# A minibinder against cysteine dioxygenase

A single histidine, set in a strand, stood out among the tyrosines, prolines and aliphatic side chains of this site on a Bacillaceae cysteine dioxygenase. A 65-residue helical minibinder was altered step by step against this target, and each variant was compared with the best design so far, called the parent sequence. All structures and shifts in binding were computed, and none was checked by measurement.

Target sequence: MKLIESIKRIFDNIPSYEDVHLVQAVQDLNLTIEDISEYVVEPKELEYGRKVMYKSKDVEVIVVHLPSMAKTLIHDHGVSSGCILIVEGHVLNVLYQLKDKEPCPIYNQAQGFAKNDFFLVKKDTIHMMYNPSTSPTITFHVYSPPLKGGTVYHPPAK

Starting binder: MFLFFDGEQIEITEEVEEFLQKMSEDDLLILLAVLSFQLREAGSDPEKRQGTAQEILDQFIKKNR

Predicted complex (target, then binder):
Amino acid sequence: MKLIESIKRIFDNIPSYEDVHLVQAVQDLNLTIEDISEYVVEPKELEYGRKVMYKSKDVEVIVVHLPSMAKTLIHDHGVSSGCILIVEGHVLNVLYQLKDKEPCPIYNQAQGFAKNDFFLVKKDTIHMMYNPSTSPTITFHVYSPPLKGGTVYHPPAK
Amino acid sequence: MFLFFDGEQIEITEEVEEFLQKMSEDDLLILLAVLSFQLREAGSDPEKRQGTAQEILDQFIKKNR
């Protein structure tokens, strides 16, 4: 079965794009690393690889490759919410919050996830994904609506 | 020399200690979370825990030097 056809069939026909339905749709795909291996790309300009697998007017599906000890930028997701599945490896999801009068977000907490775990991001979530292990991590992301805008945050210089 | 972490001692070098002293509070909190996560996976064997901690510290320093 072609994965793109399954993605289109499932995500074009969910009742709404709220978190509970995104999670159920991702679970219904029953993904394996073999299913998405051709979308795993090597990092180029950033510490991680990123490839859009599918995009419609309602959803955007992205595969991320975090090599050992790689991290994303600290960012939010604009108006989008998302579901992130760990297909291979481990993720430390580091959450940040803005405080009144602070120019940059500060550390709030970190959450650990392993293969077959998932987590959600809300439109106000500021986070960074970190691969805390010595092995590669592959994640499968579904955002709704498709990613448009969003802010990248830079920590203060040491 | 030793780093005290989660009720146990992790052997570290002087180079590692000097690097840790220069880290920001946010980076230290991230490192502690990484150590906590990976040491739980390593189990209770002291040799495995020391080896896991050493590898994490070495990679973290190498990447942030």
């Amino acid at each position: 079965m072609k994965l793109i056809e399954s993605i289109k069939r499932i995500f074009d026909n969910i009742p709404s794009y709220e978190d509970v339905h995104l999670v159920q749709a991702v679970q219904d795909l029953n993904l394996t690393i073999e299913d998405i291996s051709e979308y795993v790309v090597e990092p180029k300009e950033l510490e991680y690889g990123r490839k859009v697998m599918y995009k419609s007017k309602d959803v955007e599906v992205i595969v991320v490759h975090l090599p050992s000890m790689a991290k994303t930028l600290i960012h939010d997701h604009g108006v989008s919410s998302g579901c992130i599945l760990i297909v291979e490896g481990h993720v430390l999801n580091v959450l940040y919050q803005l405080k009144d009068k602070e120019p940059c977000p500060i550390y709030n907490q970190a959450q650990g996830f392993a293969k077959n775990d998932f987590f959600l991001v809300k439109k106000d979530t500021i986070h960074m994904m970190y691969n805390p292990s010595t092995s590669p991590t592959i994640t499968f992301h579904v955002y709704s609506p498709p990613l448009k805008g969003g802010t990248v945050y830079h920590p203060p210089a040491k | 020399m030793f780093l005290f972490f989660d009720g146990e001692q992790i052997e570290i070098t002087e180079e590692v200690e000097e690097f840790l002293q220069k880290m920001s509070e946010d980076d230290l909190l991230i490192l502690l979370a990484v150590l906590s996560f990976q040491l739980r996976e390593a189990g209770s064997d002291p040799e495995k825990r020391q080896g896991t901690a050493q590898e994490i510290l070495d990679q973290f320093i190498k990447k942030n030097r």

## The second and third helices

The first step changed E to K at position 55, in the binder's third helix, and the predicted effect was neutral. The starting design had no reliable placement on the target, and reversing this charge did not supply one. The parent sequence was retained.

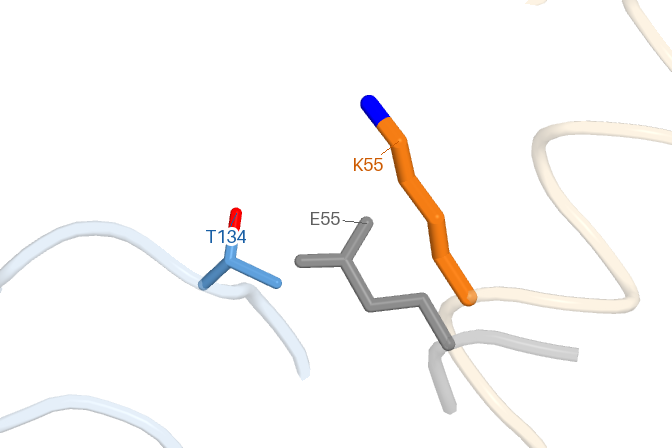
E to K at position 55 near target T134, with the old side chain gray, the new one orange and target residues blue. Each close-up shows one of several predicted models, with close polar atoms joined by dashes; the text counts only contacts that most of the models share.

Changing D to Y at position 26 and I to V at position 30, both in the second helix, raised computed binding. The binder now took up a defined position. Its Y26 lay against target I74, Y96, P155 and P156 and hydrogen-bonded to the backbone of P105, while its V30 rested on target M128 and Y130. An aromatic ring plausibly suited that nonpolar patch better than a carboxylate, although neither change was tested alone. Both entered the parent sequence.

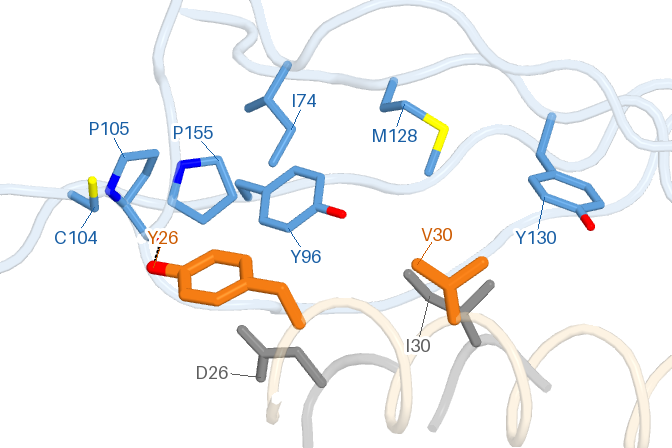
D to Y at position 26 and I to V at position 30, among target I74, Y96, P105, M128, Y130 and P155.

With Y to R at position 26, V to I at position 30 and K to Y at position 63, computed binding went down steeply. The model no longer placed the binder with any certainty. The step had removed the tyrosine ring, enlarged the valine and replaced binder K63, which had formed a salt bridge with target E47 and both packed against M69 and hydrogen-bonded to its backbone. Any of these could have been responsible.

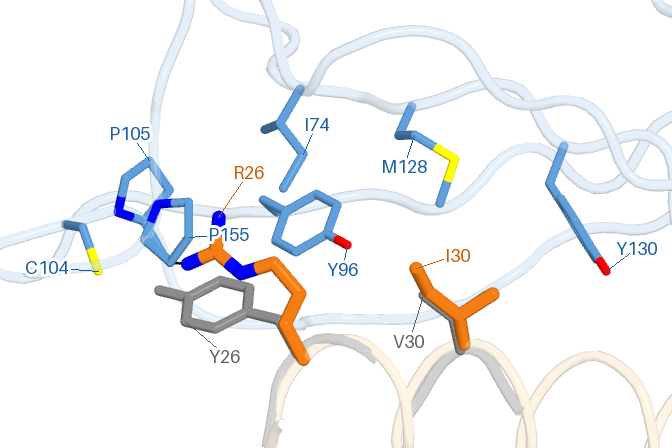
Y to R at position 26 and V to I at position 30, with target I74, Y96, P105, M128 and Y130.

## The margins of the interface

The next step combined L to M at position 20, Q to N at position 59 and K to R at position 63, and its predicted effect was negative. Binder L20, in the first helix, had only grazed target K158, whereas Q59 and K63 had both leaned on target M69. Each change was conservative, yet the placement became uncertain. A shorter amide or a bulkier cation may have fitted the M69 loop less well.

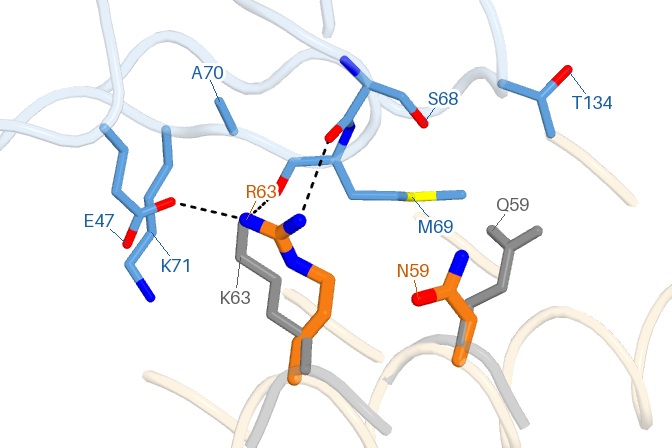
K to R at position 63 and Q to N at position 59, beside target E47, M69, K71 and T134.

For R to K at position 49, computed binding went down. This third-helix arginine had made no persistent contact with the target, so the contacts did not explain why the variant lacked a settled position.

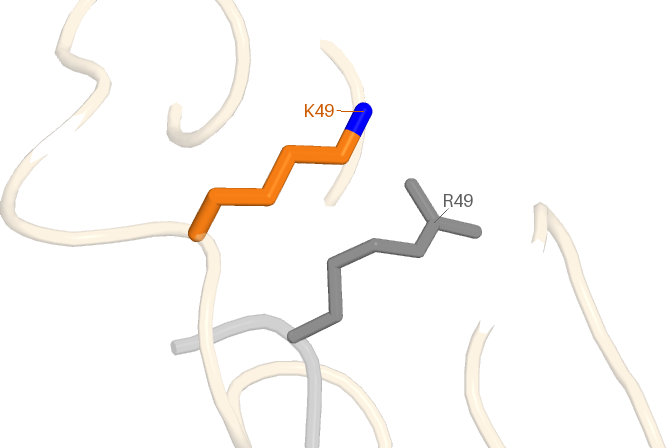
R to K at position 49, laid onto the parent's pose, with no target residue near enough to draw.

A strongly negative effect was predicted for S to T at position 24, Q to P at position 59 and K to A at position 63 together. Binder S24, in the loop before the second helix, had touched target K158. Alanine could not reproduce the salt bridge to target E47, and proline tends to disrupt helices, but the loss of a defined pose could not be assigned to one change.

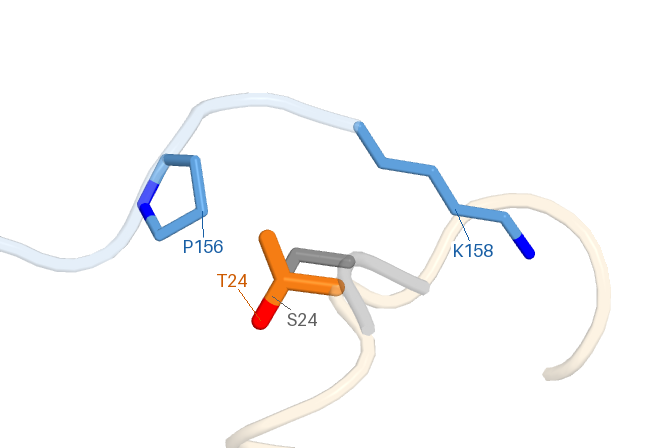
S to T at position 24, near target P156 and K158.

Changing only S to Y at position 24 also sent computed binding sharply down. The serine had sat against target K158, and with tyrosine no dependable arrangement emerged. The binder's loop may have needed a small residue, either for clearance or to start the following helix.

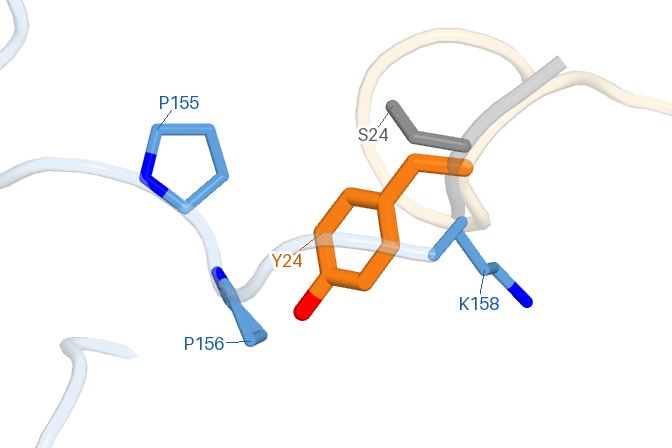
S to Y at position 24, with target P155, P156 and K158.

## The second helix and the target's strands

At position 38, Q to D had a large negative predicted effect. The binder's glutamine had hydrogen-bonded to the backbone of target P132, which offers only a carbonyl acceptor. A charged aspartate has no hydrogen to donate, which probably explained why the binder lost its placement.

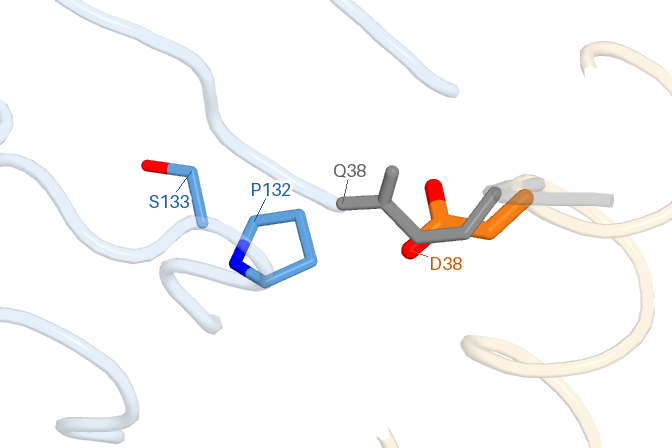
Q to D at position 38, beside target P132 and S133.

Computed binding went up with F to Y at position 37. The phenylalanine had covered target H90, L92, G112 and P132, and the tyrosine kept all but H90. Elsewhere, binder Q59 eased away from target M69. No new hydrogen bond appeared, so the contacts left the gain unexplained. Y37 was carried forward.

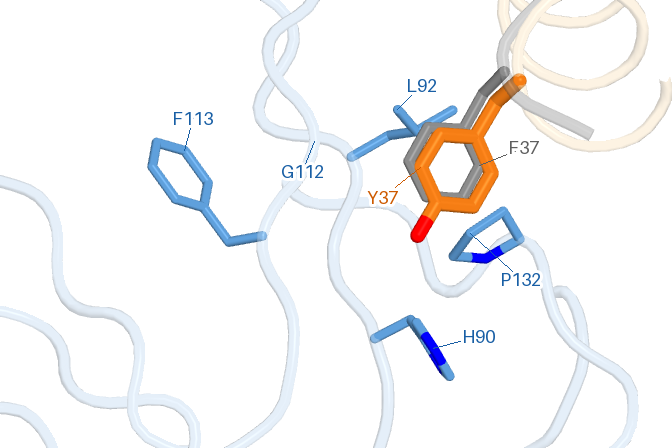
F to Y at position 37, among target H90, L92, G112, F113 and P132.

When Y to L at position 26, V to I at position 34 and K to Y at position 63 were combined, computed binding fell heavily. Leucine lacked the ring and hydroxyl that had engaged the pocket around target Y96 and P105. Isoleucine added bulk where binder V34 had met target L92, Y130 and P132, and the charge paired with target E47 was gone. No reliable pose remained, and the causes could not be separated.

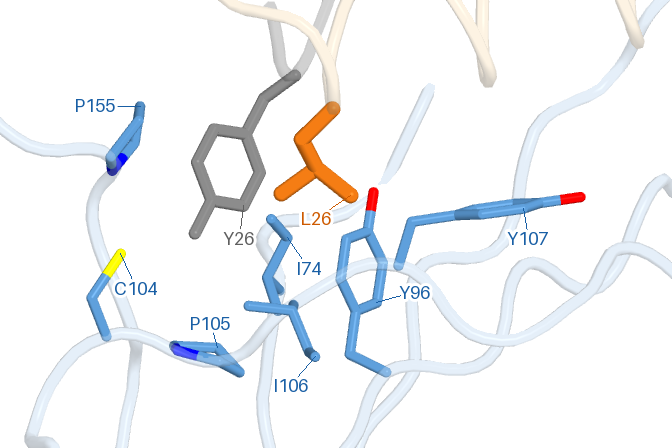
Y to L at position 26, with target I74, Y96, P105, Y107 and P155.

The predicted effect of Y to H at position 37 was strongly negative. The tyrosine's packing on target L92, G112 and P132 gave way to an uncertain placement. Since phenylalanine had also been accommodated, the smaller, more polar imidazole probably covered this surface too poorly.

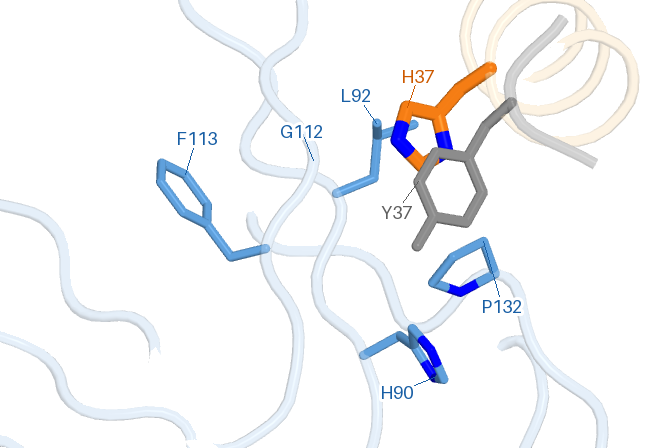
Y to H at position 37, facing target H90, L92, G112 and P132.

Replacing Q with Y at position 38 lowered computed binding. The ring packed on target P132, but the hydrogen bond disappeared and the binder shifted. Its Y26 left target Y96 and P105, touching L73 and hydrogen-bonding to the backbone of I74 instead, while its E25 reached target P155. Together with the aspartate result, this suggested that position 38 needed an amide donor.

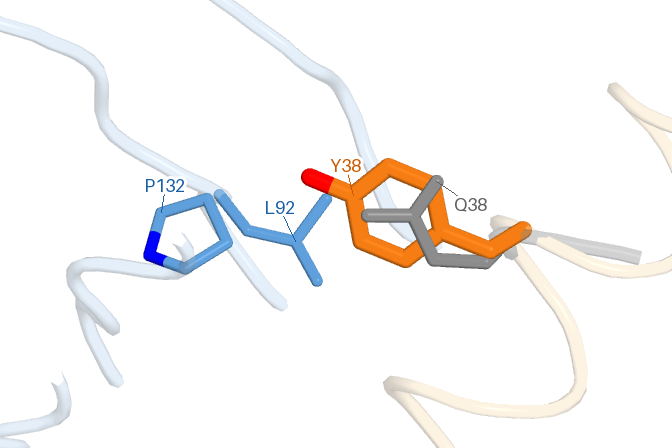
Q to Y at position 38 near target L92 and P132, with the old binder laid onto the new pose.

For L to Q at position 29, the predicted effect was positive. Both side chains lay against target Y107, and binder Y26 lost its contact with target P156, so the contacts offered no clear reason. A polar tip may have suited a partly exposed position. Q29 joined the parent sequence.

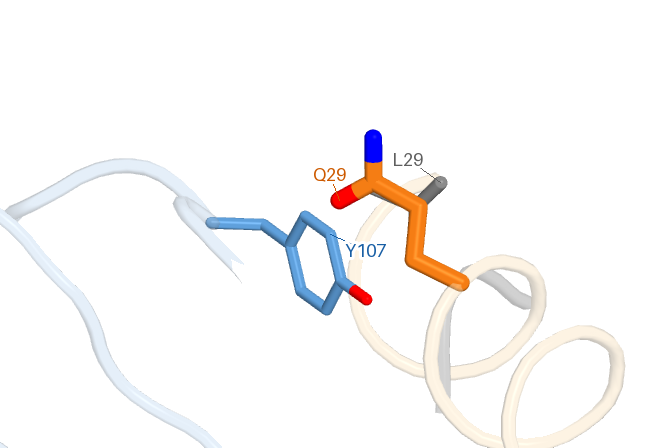
L to Q at position 29, beside target Y107.

## Around the target's P132 and T134

On its own, Q to P at position 59 drove computed binding far down. The glutamine had merely brushed target M69 and T134, and the proline still brushed M69, but binder K63 stopped packing on that methionine. Proline lacks a backbone NH and probably distorted the third helix.

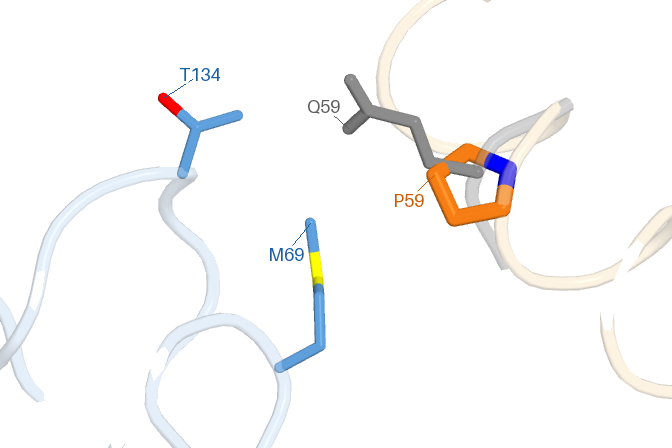
Q to P at position 59, with target M69 and T134.

A large positive effect was predicted for V to A at position 34. Alanine kept the valine's contacts with target Y130 and P132, and its neighbours gained new ones: binder Y26 regained target P156, V30 reached target V94, and Y37 hydrogen-bonded to target H90. The smaller side chain seemingly let the whole helix sit closer to the strands. A34 was kept.

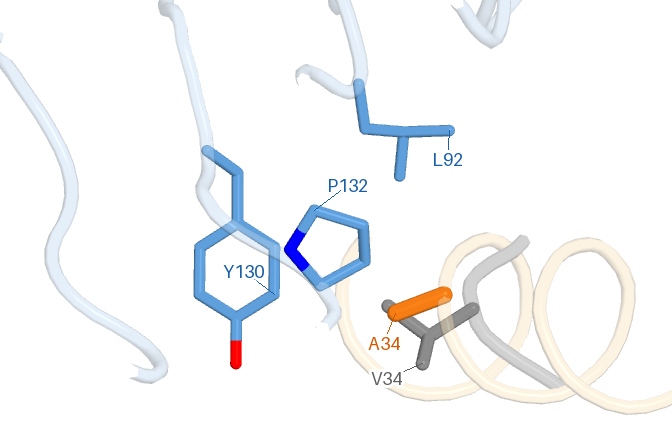
V to A at position 34, facing target L92, Y130 and P132.

With Q to N at position 38, E to R at position 41 and E to K at position 55, computed binding went up. Asparagine preserved the hydrogen bond to the backbone of target P132. Arginine packed on target H90, which the glutamate had scarcely reached, and lysine made a new contact with target T134, while binder S24 left target K158. The credit could not be divided, since K55 had been tested alone only in a binder without a defined pose. All three changes were retained.

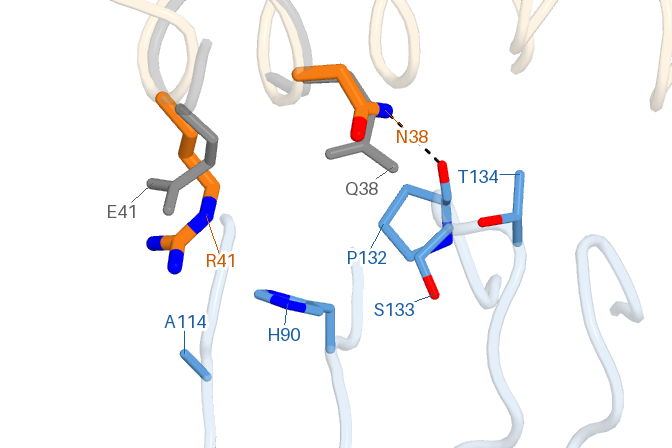
Q to N at position 38 and E to R at position 41, near target H90, A114, P132 and T134.

## The interface as a whole

That step gave the best design, with a confidently modelled interface and computed binding far above that of the start.

Final binder: MFLFFDGEQIEITEEVEEFLQKMSEYDLQVLLAALSYNLRRAGSDPEKRQGTAQKILDQFIKKNR

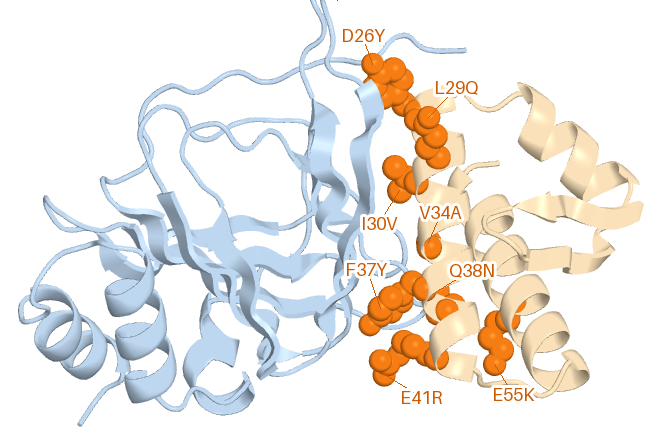
The final complex, with the target pale blue, the binder pale orange and side chains that differ from the start as orange spheres.

The predictions favored an interface carried by the binder's second helix, with a tyrosine toward each end: Y26 in the pocket of target I74, Y96, P105 and P155, and Y37 across target H90, L92 and P132. Between them they favored compact side chains, valine at 30 and especially alanine at 34, against the surface around target Y130. Position 38 was best served by an amide donating to the backbone of target P132, and position 29 by glutamine beside target Y107.

At the margins of the final model, binder D27 paired with target K71, R41 lay on target H90 and K55 on target T134. Binder I56, Q59, F60 and K63 surrounded target M69, although K63 no longer bridged to target E47.

The predictions disfavored tyrosine at 24, histidine at 37, aspartate or tyrosine at 38, lysine at 49 and proline at 59. Computed binding also went down whenever Y26 or K63 was replaced, though always alongside other changes.